# Side-chain substitutions in a minibinder against UPF0251 protein HN935_02710

The site on the archaeal UPF0251 protein HN935_02710 poses a mixed chemical problem: nonpolar side chains from helices, strands and a loop lie among charged groups and exposed backbone. A binder must cover the nonpolar surface without stranding polar atoms. All structures and binding effects here were computed and remain to be checked by experiment.

Target sequence: MVRPCVRRRVRGKPNSSYFKPAGIRMIDLKESVLDMSEFEAIRLVDSLGISQEEAGAKMKISQSTLSRVLKNGRKKISDAIVGGMAIRIEGN

Starting binder sequence: HEEEEENLQLDLLAIIAPVFRDFMDDFKDGKAVISPSERRKILTNAENLLSEVRRLLRMHENGEADFSPSQIEALKKEERNMEKFIKFLKSQ

Structure prediction before any mutation:
């Protein structure tokens, strides 16, 4: 009784690199895929508060490339939330 | 030692959450109007994020995750922000 089928190992291991709206069937689900550069850039700048100059240096890319990567990644997240899409990190 | 998966999920939530704050600010400033369908999708995504934040906090409380004090403070702040956003959105 203490471990019903809904509570097995599967319940403790959701796809941690995956964020999806509830109530949408997988066959109908559209995905927005963040590539690793987009994820890392947003994490450094928007989550950790690191300057774009410093984030570019950490990622070994130019500031102009970082700015474009940030813009693209942020747009993907916003579109997914408004449009009811899943968000997945590249490579999972 | 499973902290790496929880840290990745924490990082993913941290890059998604600011988008909800942007939506809230835009609504309060009168810059955006959303359809009932879009409101439901945004609300569902906000509830999913809140559920994940609460799951991570409970894992730390149970000793199943080992988050730093700053990570816990960030999660608790996000919990409060998402509760506020959901209440605001439901009142529209």
């Amino acid at each position: 009784m203490v471990r019903p089928c809904v509570r097995r190992r599967v319940r403790g291991k959701p796809n941690s690199s995956y964020f999806k709206p509830a109530g949408i069937r997988m066959i109908d689900l559209k995905e927005s895929v963040l590539d690793m550069s987009e994820f890392e850039a947003i994490r450094l700048v928007d989550s950790l508060g690191i300057s774009q100059e410093e984030a570019g240096a950490k990622m070994k890319i130019s500031q102009s490339t970082l700015s474009r990567v940030l813009k693209n990644g942020r747009k993907k997240i916003s579109d997914a939330i408004v449009g009811g899409m899943a968000i997945r990190i590249e490579g999972n | 030692h499973e902290e790496e998966e929880e840290n990745l999920q924490l990082d993913l939530l941290a890059i998604i959450a600011p988008v909800f704050r942007d939506f809230m600010d835009d609504f309060k400033d009168g810059k955006a109007v959303i359809s009932p369908s879009e409101r439901r999708k945004i609300l569902t995504n906000a509830e999913n994020l809140l559920s994940e934040v609460r799951r991570l906090l409970r894992m730390h409380e149970n000793g199943e995750a080992d988050f730093s004090p700053s990570q816990i403070e960030a999660l608790k702040k996000e919990e409060r922000n998402m509760e506020k956003f959901i209440k605001f959105l439901k009142s529209q």

The 92-residue binder met the site with helices 1 and 2. Each step modified the baseline, the best design up to that point. Substituted residues belong to the binder, and their contact partners to the target.

## 1. Gln9Ser/Leu12Glu

In helix 1, Gln9 skimmed the target's Asn15–Tyr18 loop, while Leu12 rested against Ser17, Tyr18, Phe19 and Ile89. Computed binding went down sharply. No reliable complex emerged, possibly because a carboxylate is costly to bury among nonpolar groups.

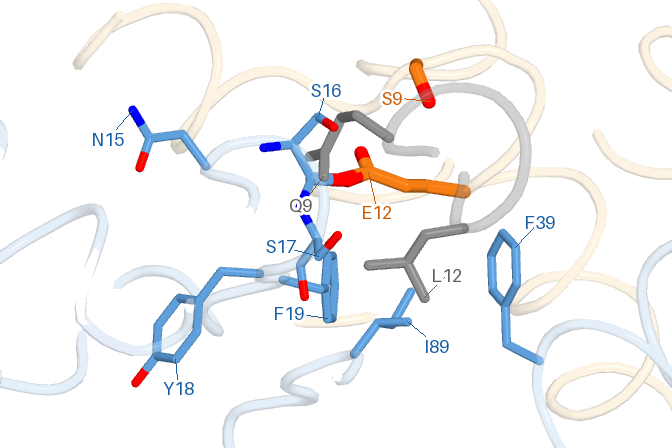
Leu12Glu/Gln9Ser near target Ser17, Tyr18, Phe19 and Ile89, with old side chains gray, new ones orange and target residues blue. Here and below, any dashes link polar atoms that lie close in one sampled model; the text goes by what most predictions agree on, which may be fewer bonds.

## 2. Phe23Ala/Glu38Leu

Phe23 in helix 1 covered target Ile81 and Val82, and Glu38 in helix 2 also met Val82. The pair came out far behind in the prediction. Its placement was uncertain, and alanine may have left too little side chain to cover this patch.

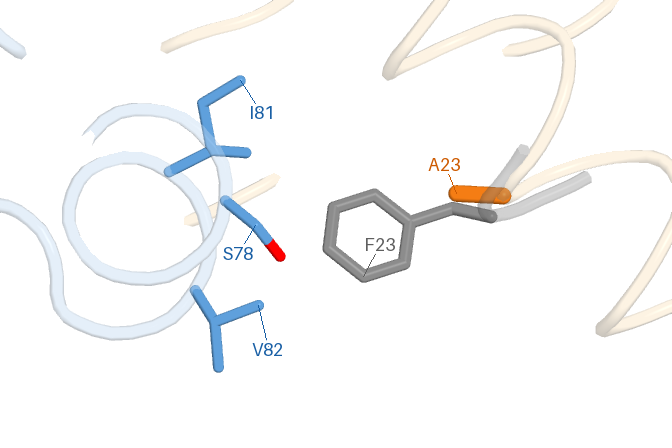
Phe23Ala, overlaid on the earlier design's pose, beside target Ser78, Ile81 and Val82.

## 3. Gln9Ser/Phe20Thr

Gln9 lay at the edge of the target loop, and Phe20 in helix 1 contacted Ile81. The variant underperformed badly in silico and could not be positioned with confidence. Small, polar threonine was probably a poor cover for isoleucine.

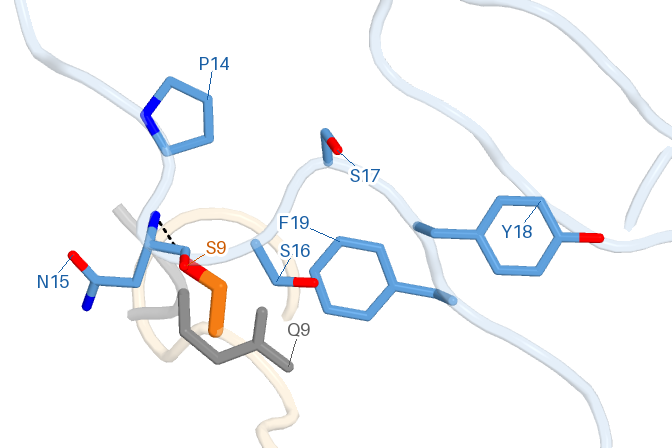
Gln9Ser beside the target loop from Pro14 to Phe19.

## 4. Gln9Leu/Ile16Met/Lys41Leu

Besides the peripheral Gln9, this step replaced Ile16 (helix 1), which touched target Phe19 and Ile87, and Lys41 (helix 2), which touched Gly83. Computed binding fell steeply. Without a dependable model of the complex, the cause remained unresolved.

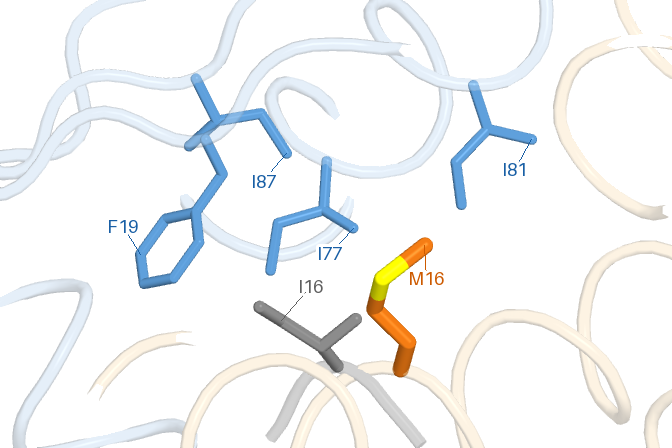
Ile16Met among target Phe19, Ile77, Ile81 and Ile87.

## 5. Phe20Val/Thr44Trp

Phe20 leaned on target Ile81, whereas Thr44 in helix 2 only grazed Ala22. The prediction put this variant far behind, with no trustworthy binding geometry. Valine may have been too short, or tryptophan too bulky.

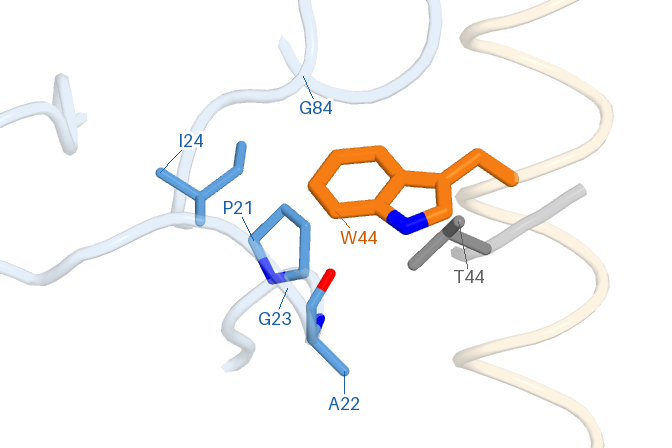
Thr44Trp near target Pro21, Ala22 and Gly84.

## 6. Leu8Arg/Lys41Asn

Leu8 in helix 1 lay against target Ser17 and Phe39, and Lys41 against Gly83. Computed binding went up greatly, and both substitutions entered the baseline. Arg8 hydrogen-bonded to Ser16, while Asn41 bonded to the Val82 backbone and nestled along Val82–Gly84. A short amide plausibly suited the backbone exposed at this helix end, although the two effects were not separated.

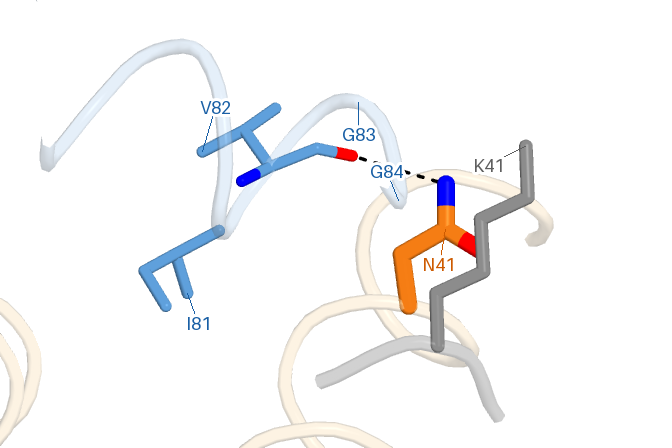
Lys41Asn beside target Val82, Gly83 and Gly84.

## 7. Glu5Asp/Ile15Lys/Pro18Asp

Along helix 1, Glu5 made a backbone hydrogen bond with target Ser16, Ile15 sat among Phe39, Ile42, Arg43 and Ile77, and Pro18 brushed Asp46. The variant underperformed heavily in silico. No credible arrangement was found; burying lysine near Arg43 and placing aspartate near Asp46 could both have been costly.

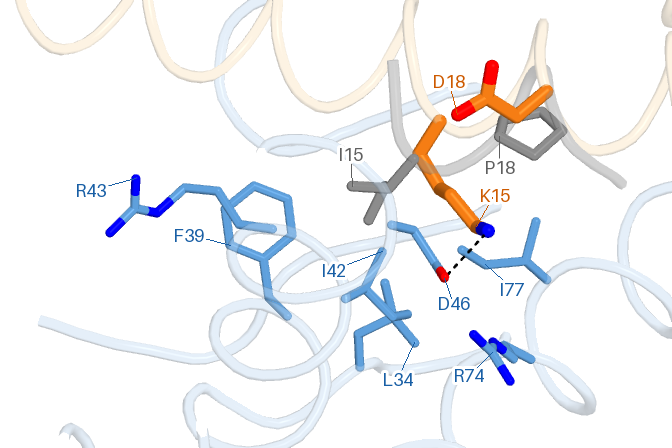
Ile15Lys/Pro18Asp facing target Phe39, Ile42, Arg43, Asp46 and Ile77.

## 8. Leu12Phe/Ala14Gly

Leu12 contacted target Ser17–Phe19 and Ile89, and Ala14 in helix 1 was only just within reach of Ser47. This pair came out behind in the prediction. Phe12 gained Ile87 but lost Phe19, and Gly14 stayed marginal. Glycine may have destabilized the helix, obscuring the ring's own effect.

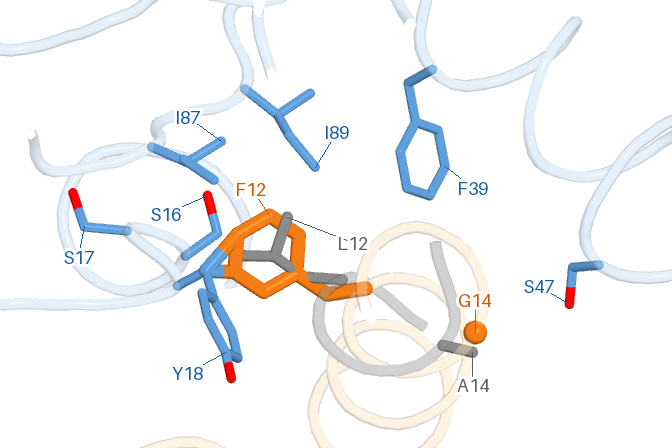
Leu12Phe/Ala14Gly with target Tyr18, Ser47, Ile87 and Ile89.

## 9. Ile16Met/Asn48Asp

Ile16 touched target Phe19, Ile77 and Ile87, and Asn48 in helix 2 adjoined Phe19. Computed binding dropped markedly. Met16 exchanged Ile77 for Ile81, while Asp48 kept only faint contact with Phe19–Ala22. Methionine's flexibility or a charge beside the aromatic ring may have been responsible.

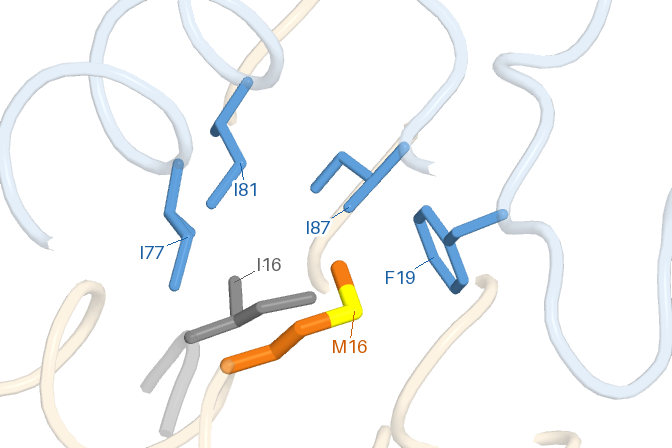
Ile16Met with target Phe19, Ile77, Ile81 and Ile87.

## 10. Glu5Tyr/Arg8Glu

Glu5 and Arg8 each formed a hydrogen bond with target Ser16. The variant drew roughly level in silico and was not retained. Both bonds disappeared, leaving only glancing loop contacts, which suggested that neither was essential.

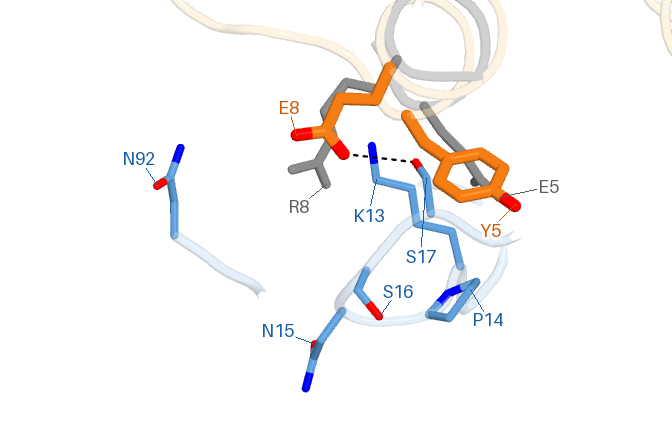
Arg8Glu/Glu5Tyr near target Ser16 and Ser17.

## 11. Arg8Tyr/Leu12Met/Phe20Tyr

Arg8 bonded to target Ser16, Leu12 spanned Ser17–Phe19 and Ile89, and Phe20 met Ile81. Together the substitutions came out far behind in the prediction. Tyr8 settled against Ser17 and Tyr20 kept Ile81, but Met12 retained only Ile89. Losing that hold on the loop may have mattered, as may adding a hydroxyl near Ile81.

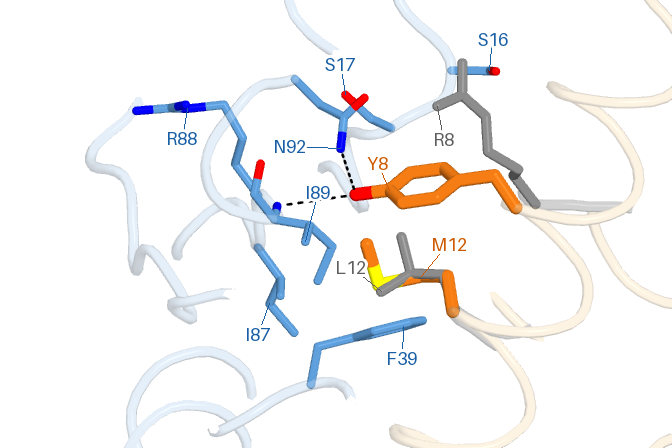
Leu12Met/Arg8Tyr near target Ser17, Phe39, Ile87 and Ile89.

## 12. Ile15Val/Asn45Tyr

Ile15 contacted target Phe39, Ile42, Arg43 and Ile77; Asn45 in helix 2 touched Phe19 and Ile81 and bonded to the latter's backbone. Computed binding was essentially unchanged, so the baseline stood. Tyr45 reached further, to residues including Pro21, Ala80 and Ile87, and bonded to the Met85 backbone. Binder Val15 and Ile16 both lost Ile77, so gains and losses may have cancelled.

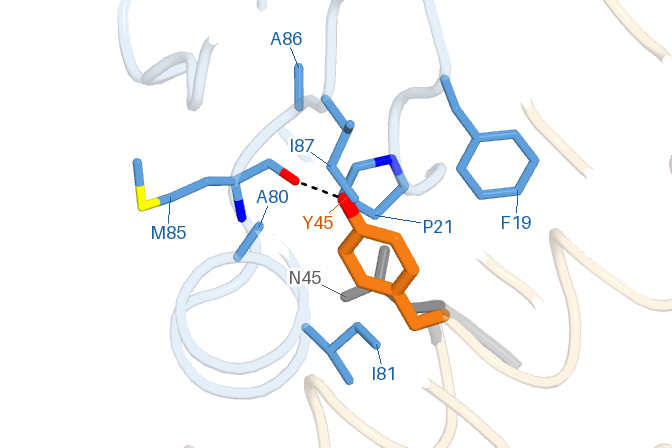
Asn45Tyr among target Phe19, Pro21, Ile81, Met85 and Ile87.

## 13. Glu38Ile/Asn48Asp

Glu38 bordered target Val82, and Asn48 bordered Phe19. In silico, the variant underperformed by a wide margin. Ile38 kept Val82, Asp48 kept Phe19 and bonded to the Ala22 backbone, and binder Arg8 bonded to Asn92. These contacts did not explain the decline.

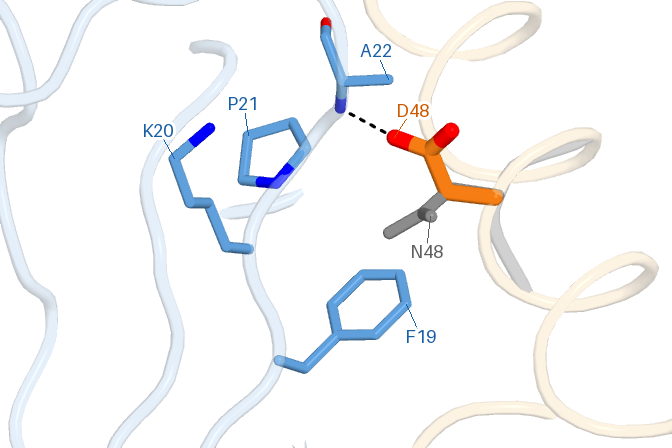
Asn48Asp beside target Phe19–Ala22.

## 14. Pro18Thr/Asn48Thr

Pro18 made slight contact with target Asp46, while Asn48 lay against Phe19. The pair came out ahead in the prediction and became the baseline. Thr18 engaged Asp46 more fully and Thr48 preserved the Phe19 contact, though binder Ile16 lost Ile77. Removing proline may have regularized helix 1, and compact, uncharged threonine may have suited the target loop.

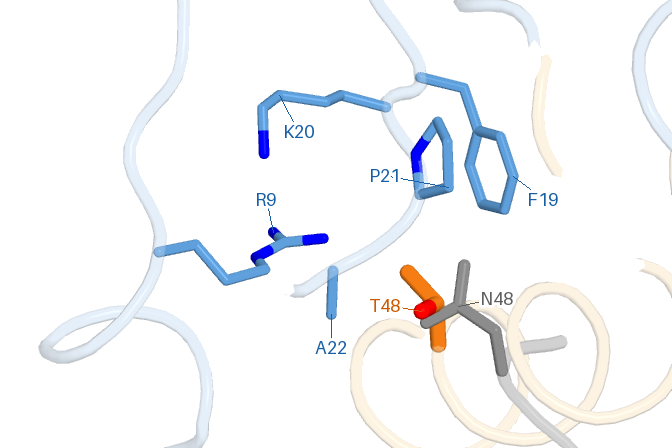
Asn48Thr beside target Phe19, Pro21 and Ala22.

## 15. Ala14Ile/Phe20Leu/Asn45Tyr

Ala14 scarcely reached target Ser47, Phe20 touched Ile81, and Asn45 met Phe19 and the Ile81 backbone. Computed binding went up, and all three were carried forward. Ile14 rested on Ser47, and Leu20 kept Ile81. Tyr45 contacted Phe19, Pro21, Ala80, Ile81 and Ile87 and bonded to the Met85 backbone, while binder Thr48 gained Pro21. Broader nonpolar coverage probably helped, this time with binder Ile15 intact, but no substitution was isolated.

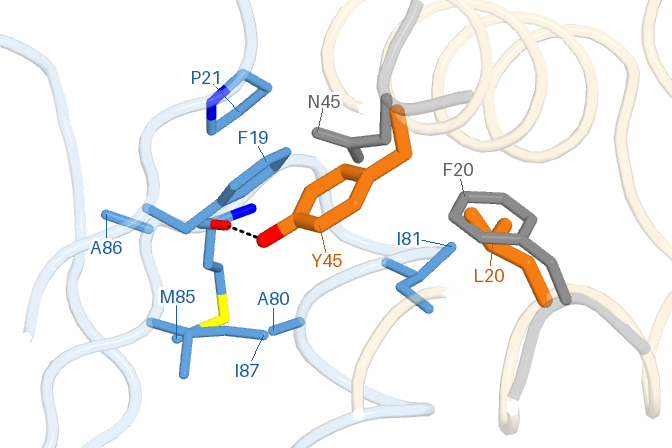
Asn45Tyr/Phe20Leu around target Phe19, Pro21, Ile81 and Met85.

## 16. Glu2Asp/Ile42Val

Glu2 in helix 1 grazed target Lys13, and binder Ile42 in helix 2 covered Ile81 and Val82. The prediction was a near tie, and the baseline was kept. Asp2 had no lasting partner, while Val42 held both contacts, apparently tolerating the shortening amid small gains and losses elsewhere.

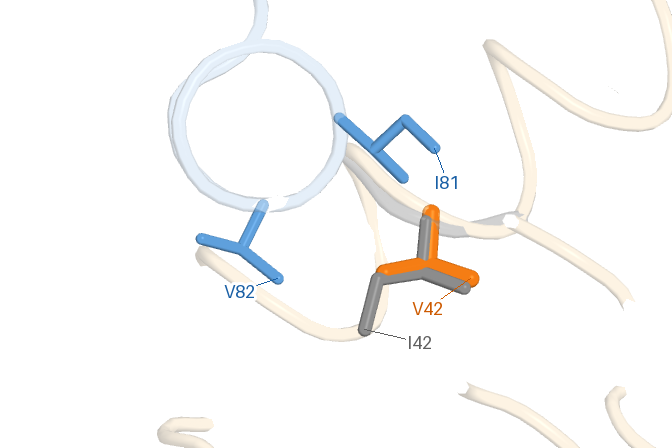
Ile42Val against target Ile81 and Val82.

## 17. Asp11Phe/Glu38Asp

Asp11 in helix 1 adjoined target Phe39 and Arg43, and Glu38 adjoined Val82. This variant underperformed in silico. Both replacements kept those partners, but binder Thr18 lost Asp46. Removing the negative charge beside Arg43 may also have contributed.

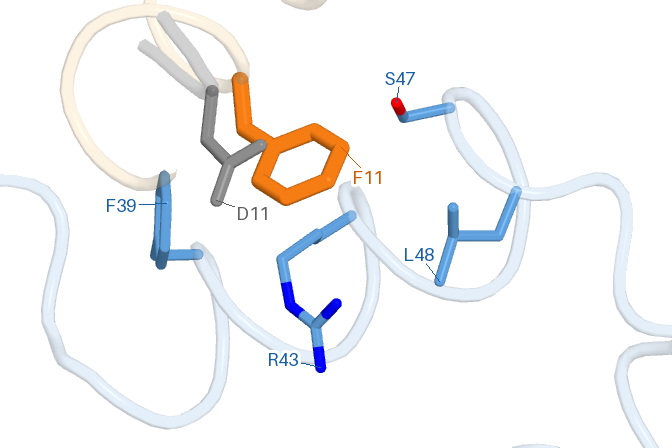
Asp11Phe beside target Phe39 and Arg43.

## 18. Glu38Ile/Thr48Ile

Glu38 touched target Val82; Thr48 contacted Phe19 and Pro21 and bonded to the Ala22 backbone. Computed binding went down substantially. Both isoleucines stayed in contact, but Ile48 lacked the hydroxyl and the bond. That loss was a plausible cause, although Glu38Ile also accompanied the decline in step 13.

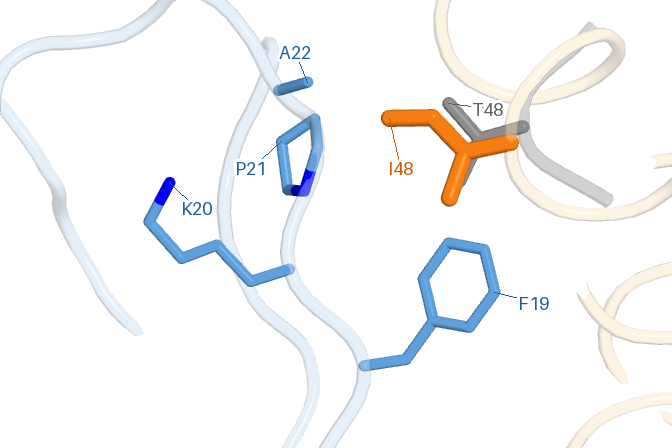
Thr48Ile beside target Phe19, Pro21 and Ala22.

## 19. Leu12Phe/Phe23Leu

Leu12 now touched target Tyr18, Phe19 and Ile89, and Phe23 lay across Ser78, Ile81 and Val82. The variant outperformed the baseline in silico and was adopted. Phe12 added Ser17, Phe39 and Ile87, whereas Leu23 kept only Val82. Unlike in step 8, the ring retained Phe19, suggesting that its fit depended on the surrounding binder residues.

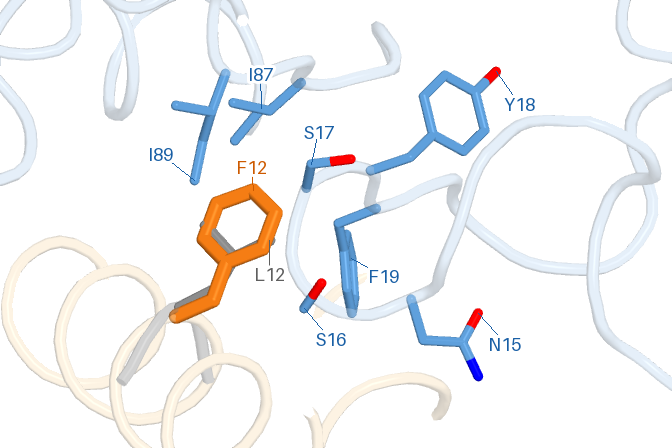
Leu12Phe among target Ser17, Tyr18, Phe19, Ile87 and Ile89.

## The resulting design and the needs of the site

The best design combined steps 6, 14, 15 and 19. It came out far ahead of the start in the prediction, with a confidently modelled interface.

Final binder sequence: HEEEEENRQLDFLIIIATVLRDLMDDFKDGKAVISPSERRNILTYAETLLSEVRRLLRMHENGEADFSPSQIEALKKEERNMEKFIKFLKSQ

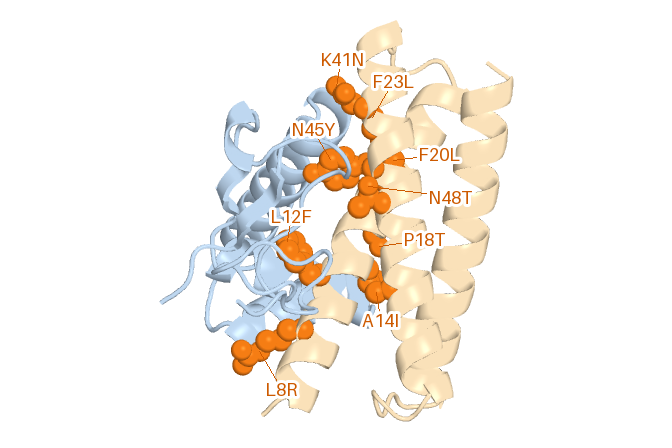
The final complex, with the target pale blue, the binder pale orange and side chains differing from the start as orange spheres.

Because substitutions were made in groups, preferences at single positions remain inferences. The predictions favored a nonpolar core on helix 1: binder Phe12 and Ile16 against target Phe19 and Ile87, and Ile15 against Phe39, Ile42 and Ile77. Leucine sufficed at binder positions 20 and 23, and isoleucine or valine at 42, to cover target Ile81 and Val82.

On helix 2, the predictions favored uncharged side chains that combine close contact with a hydrogen bond to target backbone: Asn41 to Val82, Tyr45 to Met85 and Thr48 to Ala22. At the rim, they supported keeping binder Asp11 near target Arg43, Thr18 near Asp46 and Glu38 near Val82, while bonds to Ser16 appeared dispensable.

The predictions argued against charge at binder positions 12, 15 and 48, methionine at 12 or 16, and very short side chains at 20 or 23. Glycine at 14, tyrosine at 20, isoleucine at 48 and every replacement of Gln9 or Glu38 likewise appeared only in variants with weaker computed binding.